Building a Nanobody Interface on a DUF6429 Family Protein, One Step at a Time

Target, a DUF6429 family protein from a Streptococcus species: MVKRSAEQAQLDLTLALMYLNRFRERLPKSWGDVKAPYQSWKDYDFDVINQLDEDALIYQSSHRAKYITLTEDGIARAKAILSELEIEDFDF

Starting binder, a nanobody (VHH), with each chain numbered sequentially: QVQLQESGGGLVQAGGSLRLSCAASGRTFLILVMGWFRQAPGKEREFVAAVQRITGTTYNADSVKGRFTISRDNAKNTVSLQMNSLKPEDTAVYYCAANAPDEDDGKTSVYWGQGTQVTVSS

Structure prediction before any mutation:
């Protein structure tokens, strides 16, 4: 069993938490099946946010944004972390 | 606040092609989804296509699948609609639209361009 560093654990667990707390905006009915991307609140250590953004696991548009957007890679990584932790995934 | 400006409309023969473009300005970082709607004379405005700004995921109305391709260029804050195999029933005013959350309560606001006319002659 390979140990991860405390720094890598902080990144991984924050990403997993962002995924667990994800939301997406409801679009008007006239847009049919169109879905907004998944977002999560930007309530974490800003160095962690910046590293996740640099790694393309999330996207932050500016310091003024209250949310981040989960990327496809970020979602895949979060799901892998949940599986390692034996945490049930879910869909809305 | 977001502003949208369409371009690229015009007259084209049935079977032809046309490319619409929409430039976004203002607080473009708030935009989650951009898209196109159209309104033919005597009809309600209907959805045509959309793209998620960050992820690039696209959506098309059934009536235009296989013929229209939406794309975005985030560096230029633009979205484009490539319209191929045009039919007379595609004749309409085409509107660019964007969804962006209100910065206070997170609820989506919809922004619209002025529209561009597309006319497909038989």
């Amino acid at each position: 069993m390979v140990k991860r560093s405390a720094e890598q654990a902080q990144l991984d667990l924050t990403l997993a938490l962002m995924y667990l707390n994800r939301f997406r905006e409801r679009l008007p009915k006239s847009w049919g099946d169109v879905k907004a991307p998944y977002q999560s609140w930007k309530d974490y250590d800003f160095d962690v946010i910046n590293q996740l953004d640099e790694d393309a696991l999330i996207y932050q548009s500016s310091h003024r944004a209250k949310y981040i957007t989960l990327t496809e890679d970020g979602i895949a990584r979060a799901k892998a972390i949940l599986s390692e932790l034996e945490i049930e995934d879910f869909d809305f | 606040q977001v502003q949208l400006q369409e371009s690229g409309g015009g007259l084209v023969q049935a079977g032809g092609s046309l490319r619409l473009s929409c430039a976004a300005s203002g607080r473009t970082f708030l935009i989650l989804v951009m898209g196109w709607f159209r309104q033919a004379p005597g009809k309600e405005r209907e959805f045509v296509a959309a793209v998620q700004r960050i992820t690039g995921t696209t959506y098309n109305a059934d009536s235009v699948k296989g013929r229209f391709t939406i794309s975005r260029d985030n560096a230029k804050n633009t979205v484009s609609l490539q319209m191929n195999s045009l039919k007379p029933e595609d004749t309409a005013v085409y509107y660019c639209a964007a969804n962006a959350p209100d910065e206070d309560d997170g609820k989506t606001s919809v922004y619209w361009g002025q529209g561009t006319q597309v006319t497909v002659s038989s």

The structures described here are computed models, and every effect on binding is read from a computed interface score, not from an experiment.

1. The first step paired two substitutions, Gly35 to Tyr in CDR1 and Glu103 to Gly in CDR3. Gly35 had come only lightly against the target's Trp31, and Glu103 lightly against its Lys66. The double variant was expected to be a much weaker binder, so the starting design remained the working design. The model gave no reliable placement for the new residues, so their contacts cannot be read. One possible reason is that a bulky tyrosine did not fit where glycine had been, though the loss of Glu103 may have mattered too.

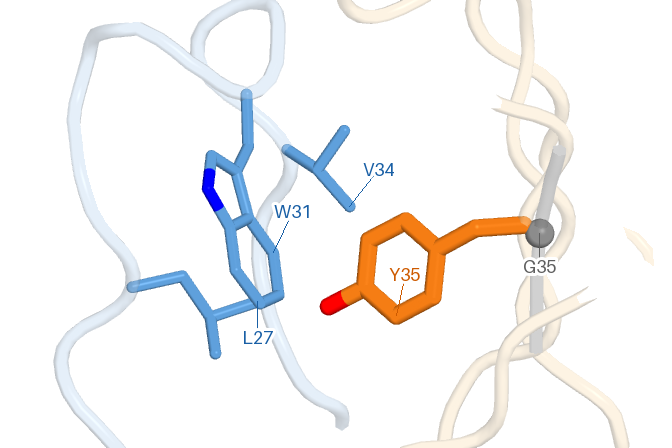
Gly35 to Tyr, with the old side chain in gray, the new one in orange and the target's Leu27, Trp31 and Val34 in blue. Each close-up shows one of several predicted models, with close polar atoms joined by dashes; the description keeps to bonds found in a majority of the models.

2. Next came Arg53 to Tyr in CDR2 and Glu103 to Tyr in CDR3. Arg53 had made slight contact with the target's Tyr59, and Glu103 with its Lys66. Computed binding stayed about level, and neither substitution was kept. Tyr103 lay against the target's Phe23, Trp41 and Tyr67 and hydrogen-bonded to Gln39, while Tyr53 held no lasting contact. The contacts do not explain why so many new interactions at position 103 brought no predicted gain.

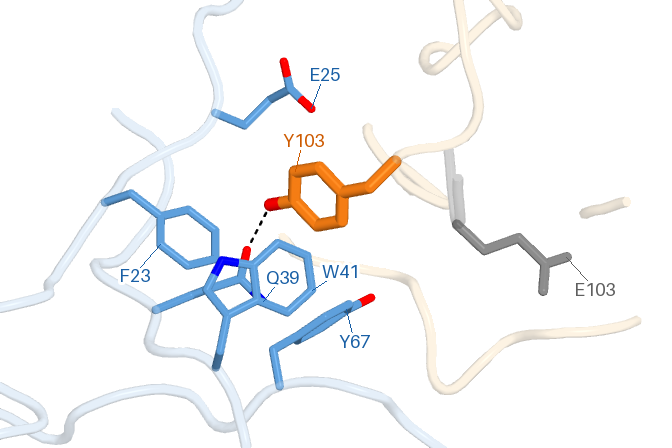
Glu103 to Tyr, with the old binder laid onto the new pose, beside the target's Phe23, Glu25, Gln39, Trp41 and Tyr67.

3. This step combined Tyr59 to Arg in CDR2 with Ala98 to Phe in CDR3. The binder's Tyr59 had rested on the target's Asp33, Val34 and Lys35; Ala98 had only grazed Trp31. The score fell far below that of the working design, which was left unchanged. Arg59 formed a salt bridge with Asp33 and still touched Val34, but its contact with Lys35 was gone, and Phe98 found no stable partner. Placing a positive charge near Lys35 may have been unfavorable, although Phe98 could also have contributed.

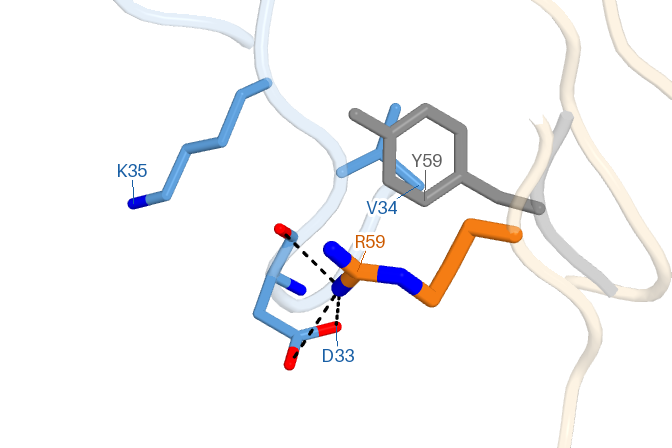
Tyr59 to Arg beside the target's Asp33, Val34 and Lys35.

4. Two CDR1 residues changed together: Phe29 to Met and Val33 to Pro. Phe29 had packed against the target's Ser61, and Val33 against Trp31 and Ala36. The pair was predicted to weaken binding, and both substitutions were dropped. Met29 lost its steady contact. Pro33 reached Leu27, Val34 and Ala36 but no longer packed on Trp31, a loss of contact with a large aromatic surface that may have counted against it.

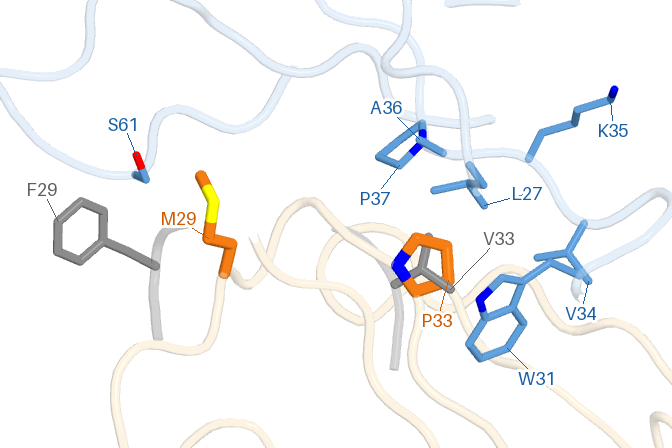
Val33 to Pro and Phe29 to Met, with the target's Leu27, Trp31, Val34, Lys35, Ala36, Pro37 and Ser61.

5. Thr55 to Ser in CDR2 was joined by Pro101 to Arg in CDR3. Thr55 had skimmed the target's Pro37 and Leu70, and Pro101 had come near Glu25 without really engaging it. Computed binding went up, and both substitutions entered the working design. Arg101 now formed a salt bridge with Glu25, hydrogen-bonded to Gln39 and packed on Tyr67. Elsewhere, the binder's Glu103 gained a hydrogen bond to Ser61 and its Asp104 a salt bridge with Arg64. Opposite charges meeting at Glu25 are a likely source of the gain, though Ser55, which made only slight contact with Glu72, was not tested alone.

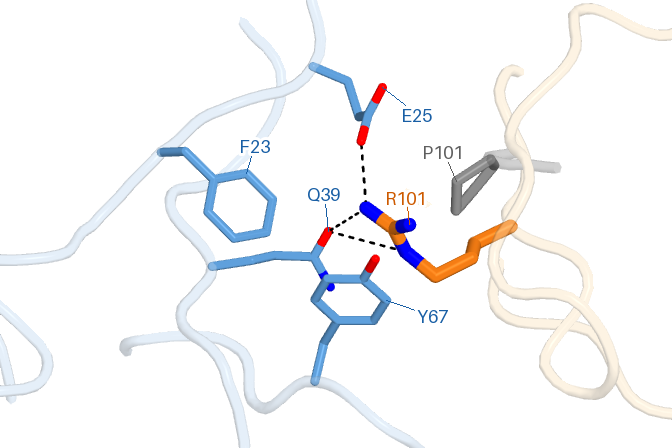
Pro101 to Arg near the target's Phe23, Glu25, Gln39 and Tyr67.

6. Leu32 to Met in CDR1 and Arg101 to Ile in CDR3 were then made together. Leu32 had packed on the target's Glu25 and Pro37, while Arg101 held the contacts just described. This version scored below the working design and was set aside. Met32 sat on Pro37 and Gln39, but Ile101 merely brushed Gln39. Isoleucine has no charge with which to answer Glu25, which may account for the drop.

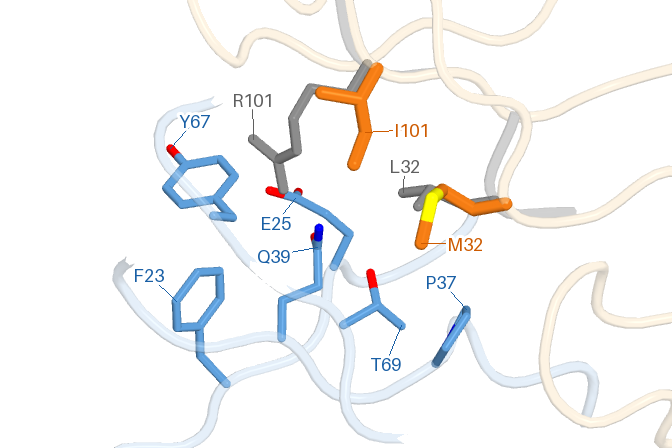
Leu32 to Met and Arg101 to Ile around the target's Phe23, Glu25, Pro37, Gln39, Tyr67 and Thr69.

7. Leu30 to Lys in CDR1 accompanied Tyr59 to Leu in CDR2. Leu30 had lightly touched the target's Gln39, Tyr59, Ser61 and Thr69; the binder's Tyr59 had packed on Asp33 and Val34. A much weaker binder was expected, and the working design stood. With no dependable pose for either new residue, the model offers no contacts to explain the fall. Losing the broad, polar-tipped ring at binder position 59 is one possible cause, and the added charge at position 30 is another.

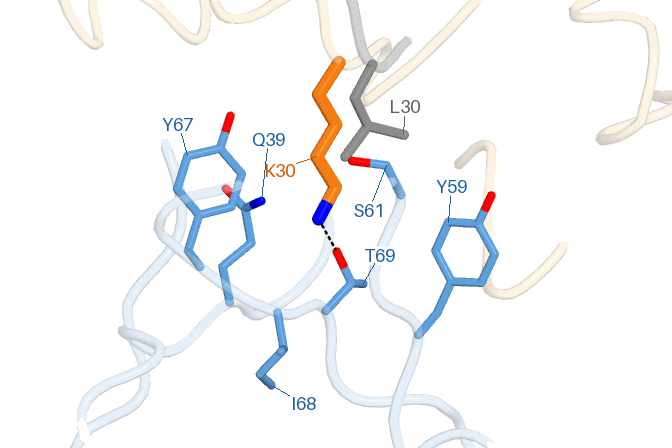
Leu30 to Lys near the target's Gln39, Tyr59, Ser61, Tyr67, Ile68 and Thr69.

8. Val33 to Pro returned, this time with Asp104 to Tyr in CDR3. Val33 packed on the target's Trp31 and Ala36, and Asp104 paired with Arg64 in a salt bridge. The combination was predicted to weaken binding and was not adopted. Pro33 again touched Leu27, Val34 and Ala36 rather than Trp31. Tyr104 made a hydrogen bond to Lys66 through its backbone, but it had no negative charge to offer Arg64. Either change could have contributed to the loss.

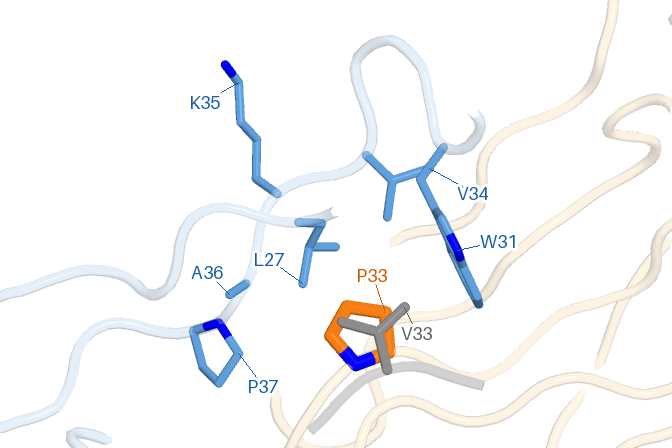
Val33 to Pro beside the target's Leu27, Trp31, Val34, Lys35, Ala36 and Pro37.

9. Val33 to Trp in CDR1 was tried with Arg53 to Lys in CDR2. Val33 still packed on Trp31 and Ala36, and Arg53 hydrogen-bonded to the target's Tyr59. The score dropped far below the working design's, so neither substitution went forward. The pose was too uncertain to give contacts for either residue. Tryptophan is much larger than valine and may simply have been too big for the space.

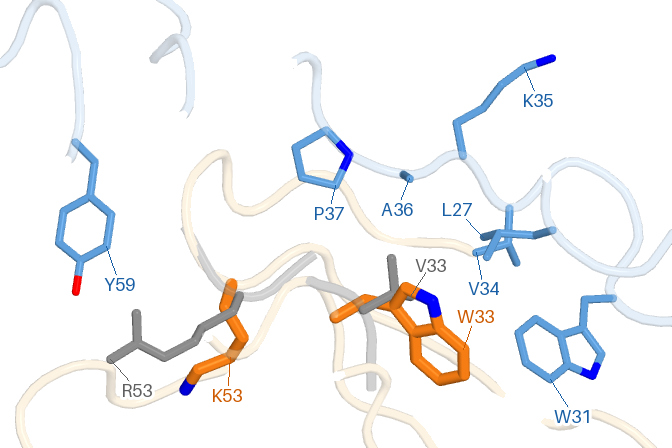
Val33 to Trp and Arg53 to Lys, with the target's Leu27, Trp31, Val34, Lys35, Ala36, Pro37 and Tyr59.

10. Leu32 to Tyr in CDR1 was paired with Glu103 to Asp in CDR3. Leu32 had packed on the target's Glu25 and Pro37, and Glu103 had hydrogen-bonded to Ser61. The new version was expected to be a stronger binder, and both substitutions were carried forward. Tyr32 settled on Ala36 and Pro37. Asp103 hydrogen-bonded to Ser61, Ser62 and Tyr67, packed on Ala65 and shared a backbone-to-backbone hydrogen bond with Lys66. The shorter acidic side chain may have suited this polar stretch better, but the two substitutions were not separated.

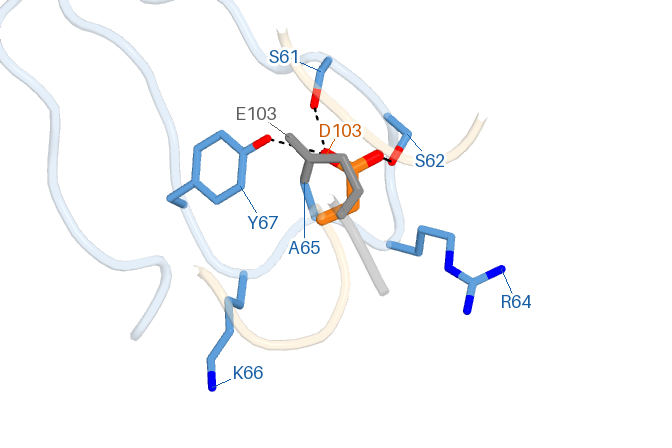
Glu103 to Asp among the target's Ser61, Ser62, Arg64, Ala65, Lys66 and Tyr67.

11. Met34 to Tyr in CDR1 and Val110 to Ile in CDR3 followed. Met34 had barely met the target's Trp31, and Val110 had packed on Pro28. Computed binding was essentially unchanged, and the working design kept its original residues. Tyr34 and Ile110 made the same contacts as their predecessors, which fits the flat result.

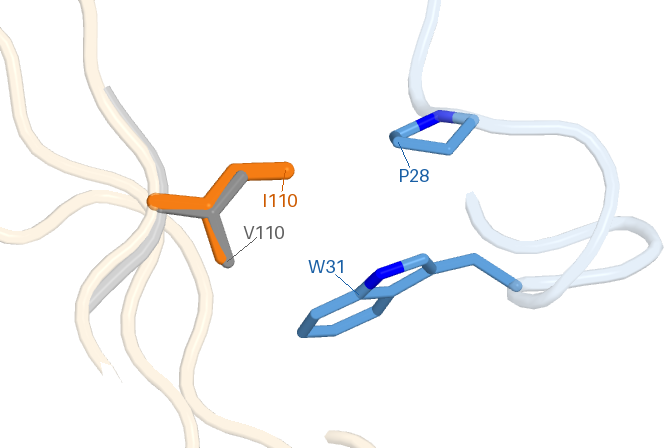
Val110 to Ile against the target's Pro28 and Trp31.

12. Two CDR3 residues changed here, Arg101 to Phe and Thr108 to Asn. Arg101 had by now packed on the target's Phe23, Glu25, Gln39 and Tyr67, with a salt bridge to Glu25, a hydrogen bond to Gln39 and a backbone hydrogen bond to Tyr67. Thr108 had packed on Glu25. Together they were predicted to weaken binding, and both were rejected. Phe101 still packed on Glu25, Pro37, Gln39 and Tyr67, while Asn108 made only faint contact. Phenylalanine kept much of the packing but could not replace the charge pairing, a plausible reason for the loss.

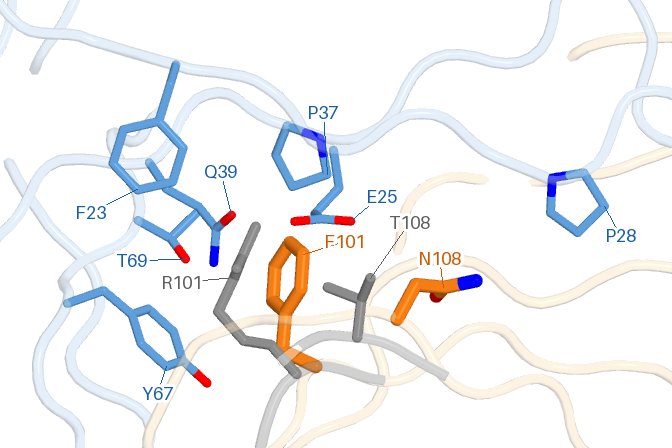
Arg101 to Phe and Thr108 to Asn near the target's Phe23, Glu25, Pro28, Pro37, Gln39, Tyr67 and Thr69.

13. Neighboring CDR1 residues were both reduced to glycine: Phe29 to Gly and Leu30 to Gly. Phe29 had only glanced against the target's Ser61 and Tyr67. Leu30 had packed on Tyr59, Ser61 and Tyr67 and made a backbone hydrogen bond to Tyr67. The score rose above that of the working design, which took on both glycines. Gly29 formed a backbone hydrogen bond to the target's Tyr59, while Gly30 kept only slight contacts. As packing was lost overall in this region, the contacts do not fully explain the gain.

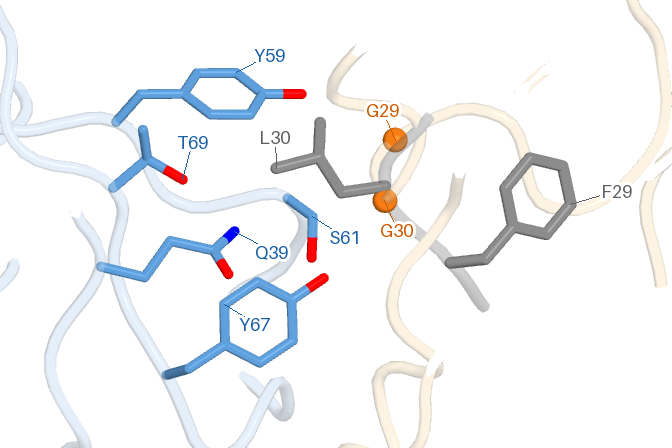
Leu30 to Gly and Phe29 to Gly beside the target's Gln39, Tyr59, Ser61, Tyr67 and Thr69.

14. Tyr32 to Leu in CDR1, a return to the starting residue, came with Asn99 to Phe in CDR3. Tyr32 had packed on the target's Ala36 and Pro37, and Asn99 on Leu27 and Trp31. Computed binding hardly moved, and the working design was retained. Leu32 packed on Pro37 and Gln39; Phe99 spread over Glu25, Leu27, Pro28 and Trp31. Meanwhile, Asp103 lost its backbone pairing with Lys66. Gains and losses may have balanced, but the pair cannot show which mattered.

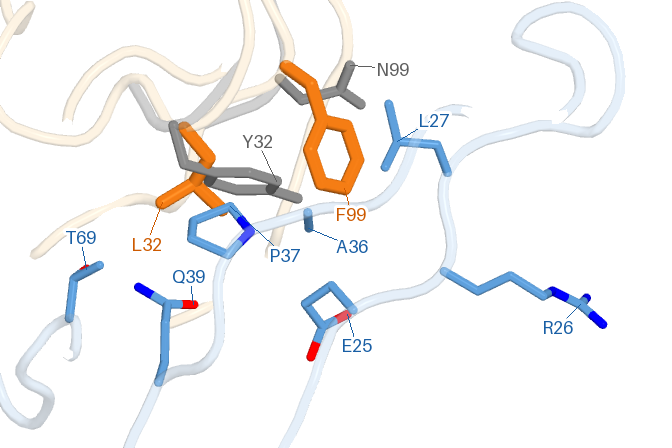
Asn99 to Phe and Tyr32 to Leu, with the target's Glu25, Arg26, Leu27, Ala36, Pro37, Gln39 and Thr69.

15. Gly29 to Phe in CDR1 restored another starting residue, alongside Arg101 to Pro in CDR3, which did the same. Gly29 had supplied the backbone hydrogen bond to the target's Tyr59, and Arg101 its network around Glu25, Gln39 and Tyr67. The result was predicted to be a much weaker binder, and the working design was unaltered. Phe29 packed on Ser61, but Pro101 hardly reached Tyr67. Losing the positive charge opposite Glu25 probably hurt, with an unknown share due to Phe29.

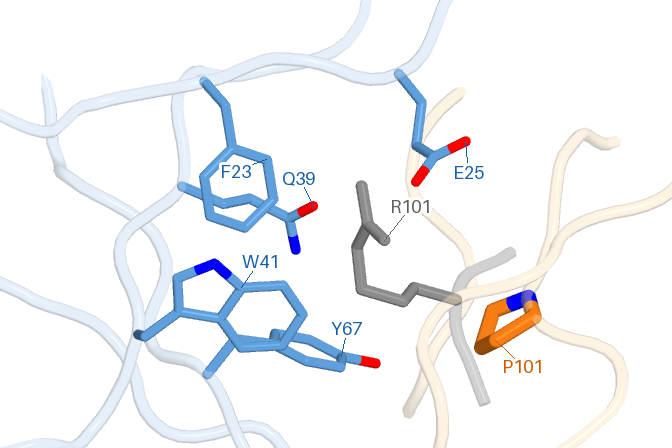
Arg101 to Pro near the target's Phe23, Glu25, Gln39, Trp41 and Tyr67.

16. Tyr59 to Phe in CDR2 was combined with Arg101 to Ile in CDR3. The binder's Tyr59 had packed on Asp33 and Val34, its side chain hydrogen-bonding to the backbone of Lys35; Arg101 had kept its network. Computed binding went down, and neither substitution was accepted. Phe59 still packed on Val34 and Lys35 but lacked the hydroxyl group needed for that hydrogen bond. Ile101 packed on Glu25 and Tyr67 without a salt bridge. Both losses of polar contact may have contributed.

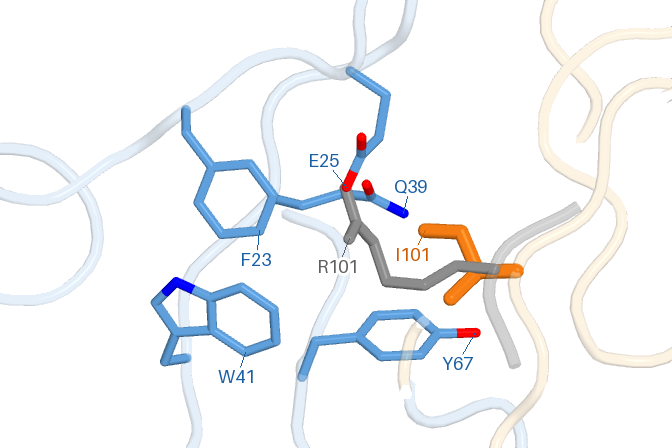
Arg101 to Ile beside the target's Phe23, Glu25, Gln39, Trp41 and Tyr67.

The overall best was the design reached at step 13, which carried Gly29, Gly30, Tyr32, Ser55, Arg101 and Asp103. It was predicted to bind far more strongly than the starting design.

Final design: QVQLQESGGGLVQAGGSLRLSCAASGRTGGIYVMGWFRQAPGKEREFVAAVQRISGTTYNADSVKGRFTISRDNAKNTVSLQMNSLKPEDTAVYYCAANARDDDDGKTSVYWGQGTQVTVSS

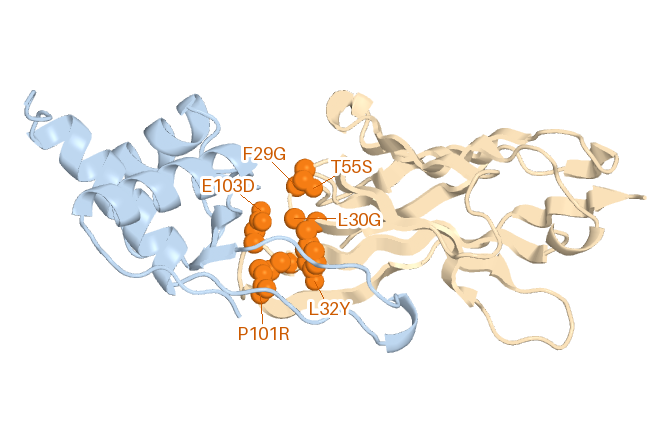
The whole final complex, with the target in pale blue, the binder in pale orange and the side chains that differ from the start shown as orange spheres.

What did this target want from a binder? The predictions most consistently favor arginine at position 101, where it can pair with the target's Glu25 and reach Gln39 and Tyr67. Isoleucine, phenylalanine and proline there all came with weaker computed binding, though always beside a second substitution. At position 103 they favor a short acid, aspartate, facing Ser61, Ser62 and Lys66, and at position 104 an aspartate that can pair with Arg64; the evidence for both comes from paired changes.

Tyrosine is the favored residue at binder position 59, where it combines packing on Asp33 and Val34 with a hydrogen bond to the backbone of Lys35. Arginine, leucine and phenylalanine all appeared in weaker predicted designs. Position 33 favors a modest nonpolar side chain such as valine against Trp31; proline and tryptophan both fared worse in combination. Position 32 is more forgiving, as tyrosine and leucine both appeared in designs that scored well. Glycines at 29 and 30 were favored as a pair, for reasons the contacts leave open.

The things to avoid, on these predictions, are giving up the charge pairing at Glu25, replacing the tyrosine at 59 and forcing bulk into position 33. Bulk at position 35 is also suspect, on the evidence of a single paired step. More contact alone is no guarantee: tyrosine at 103 and phenylalanine at 99 both added packing without a predicted gain.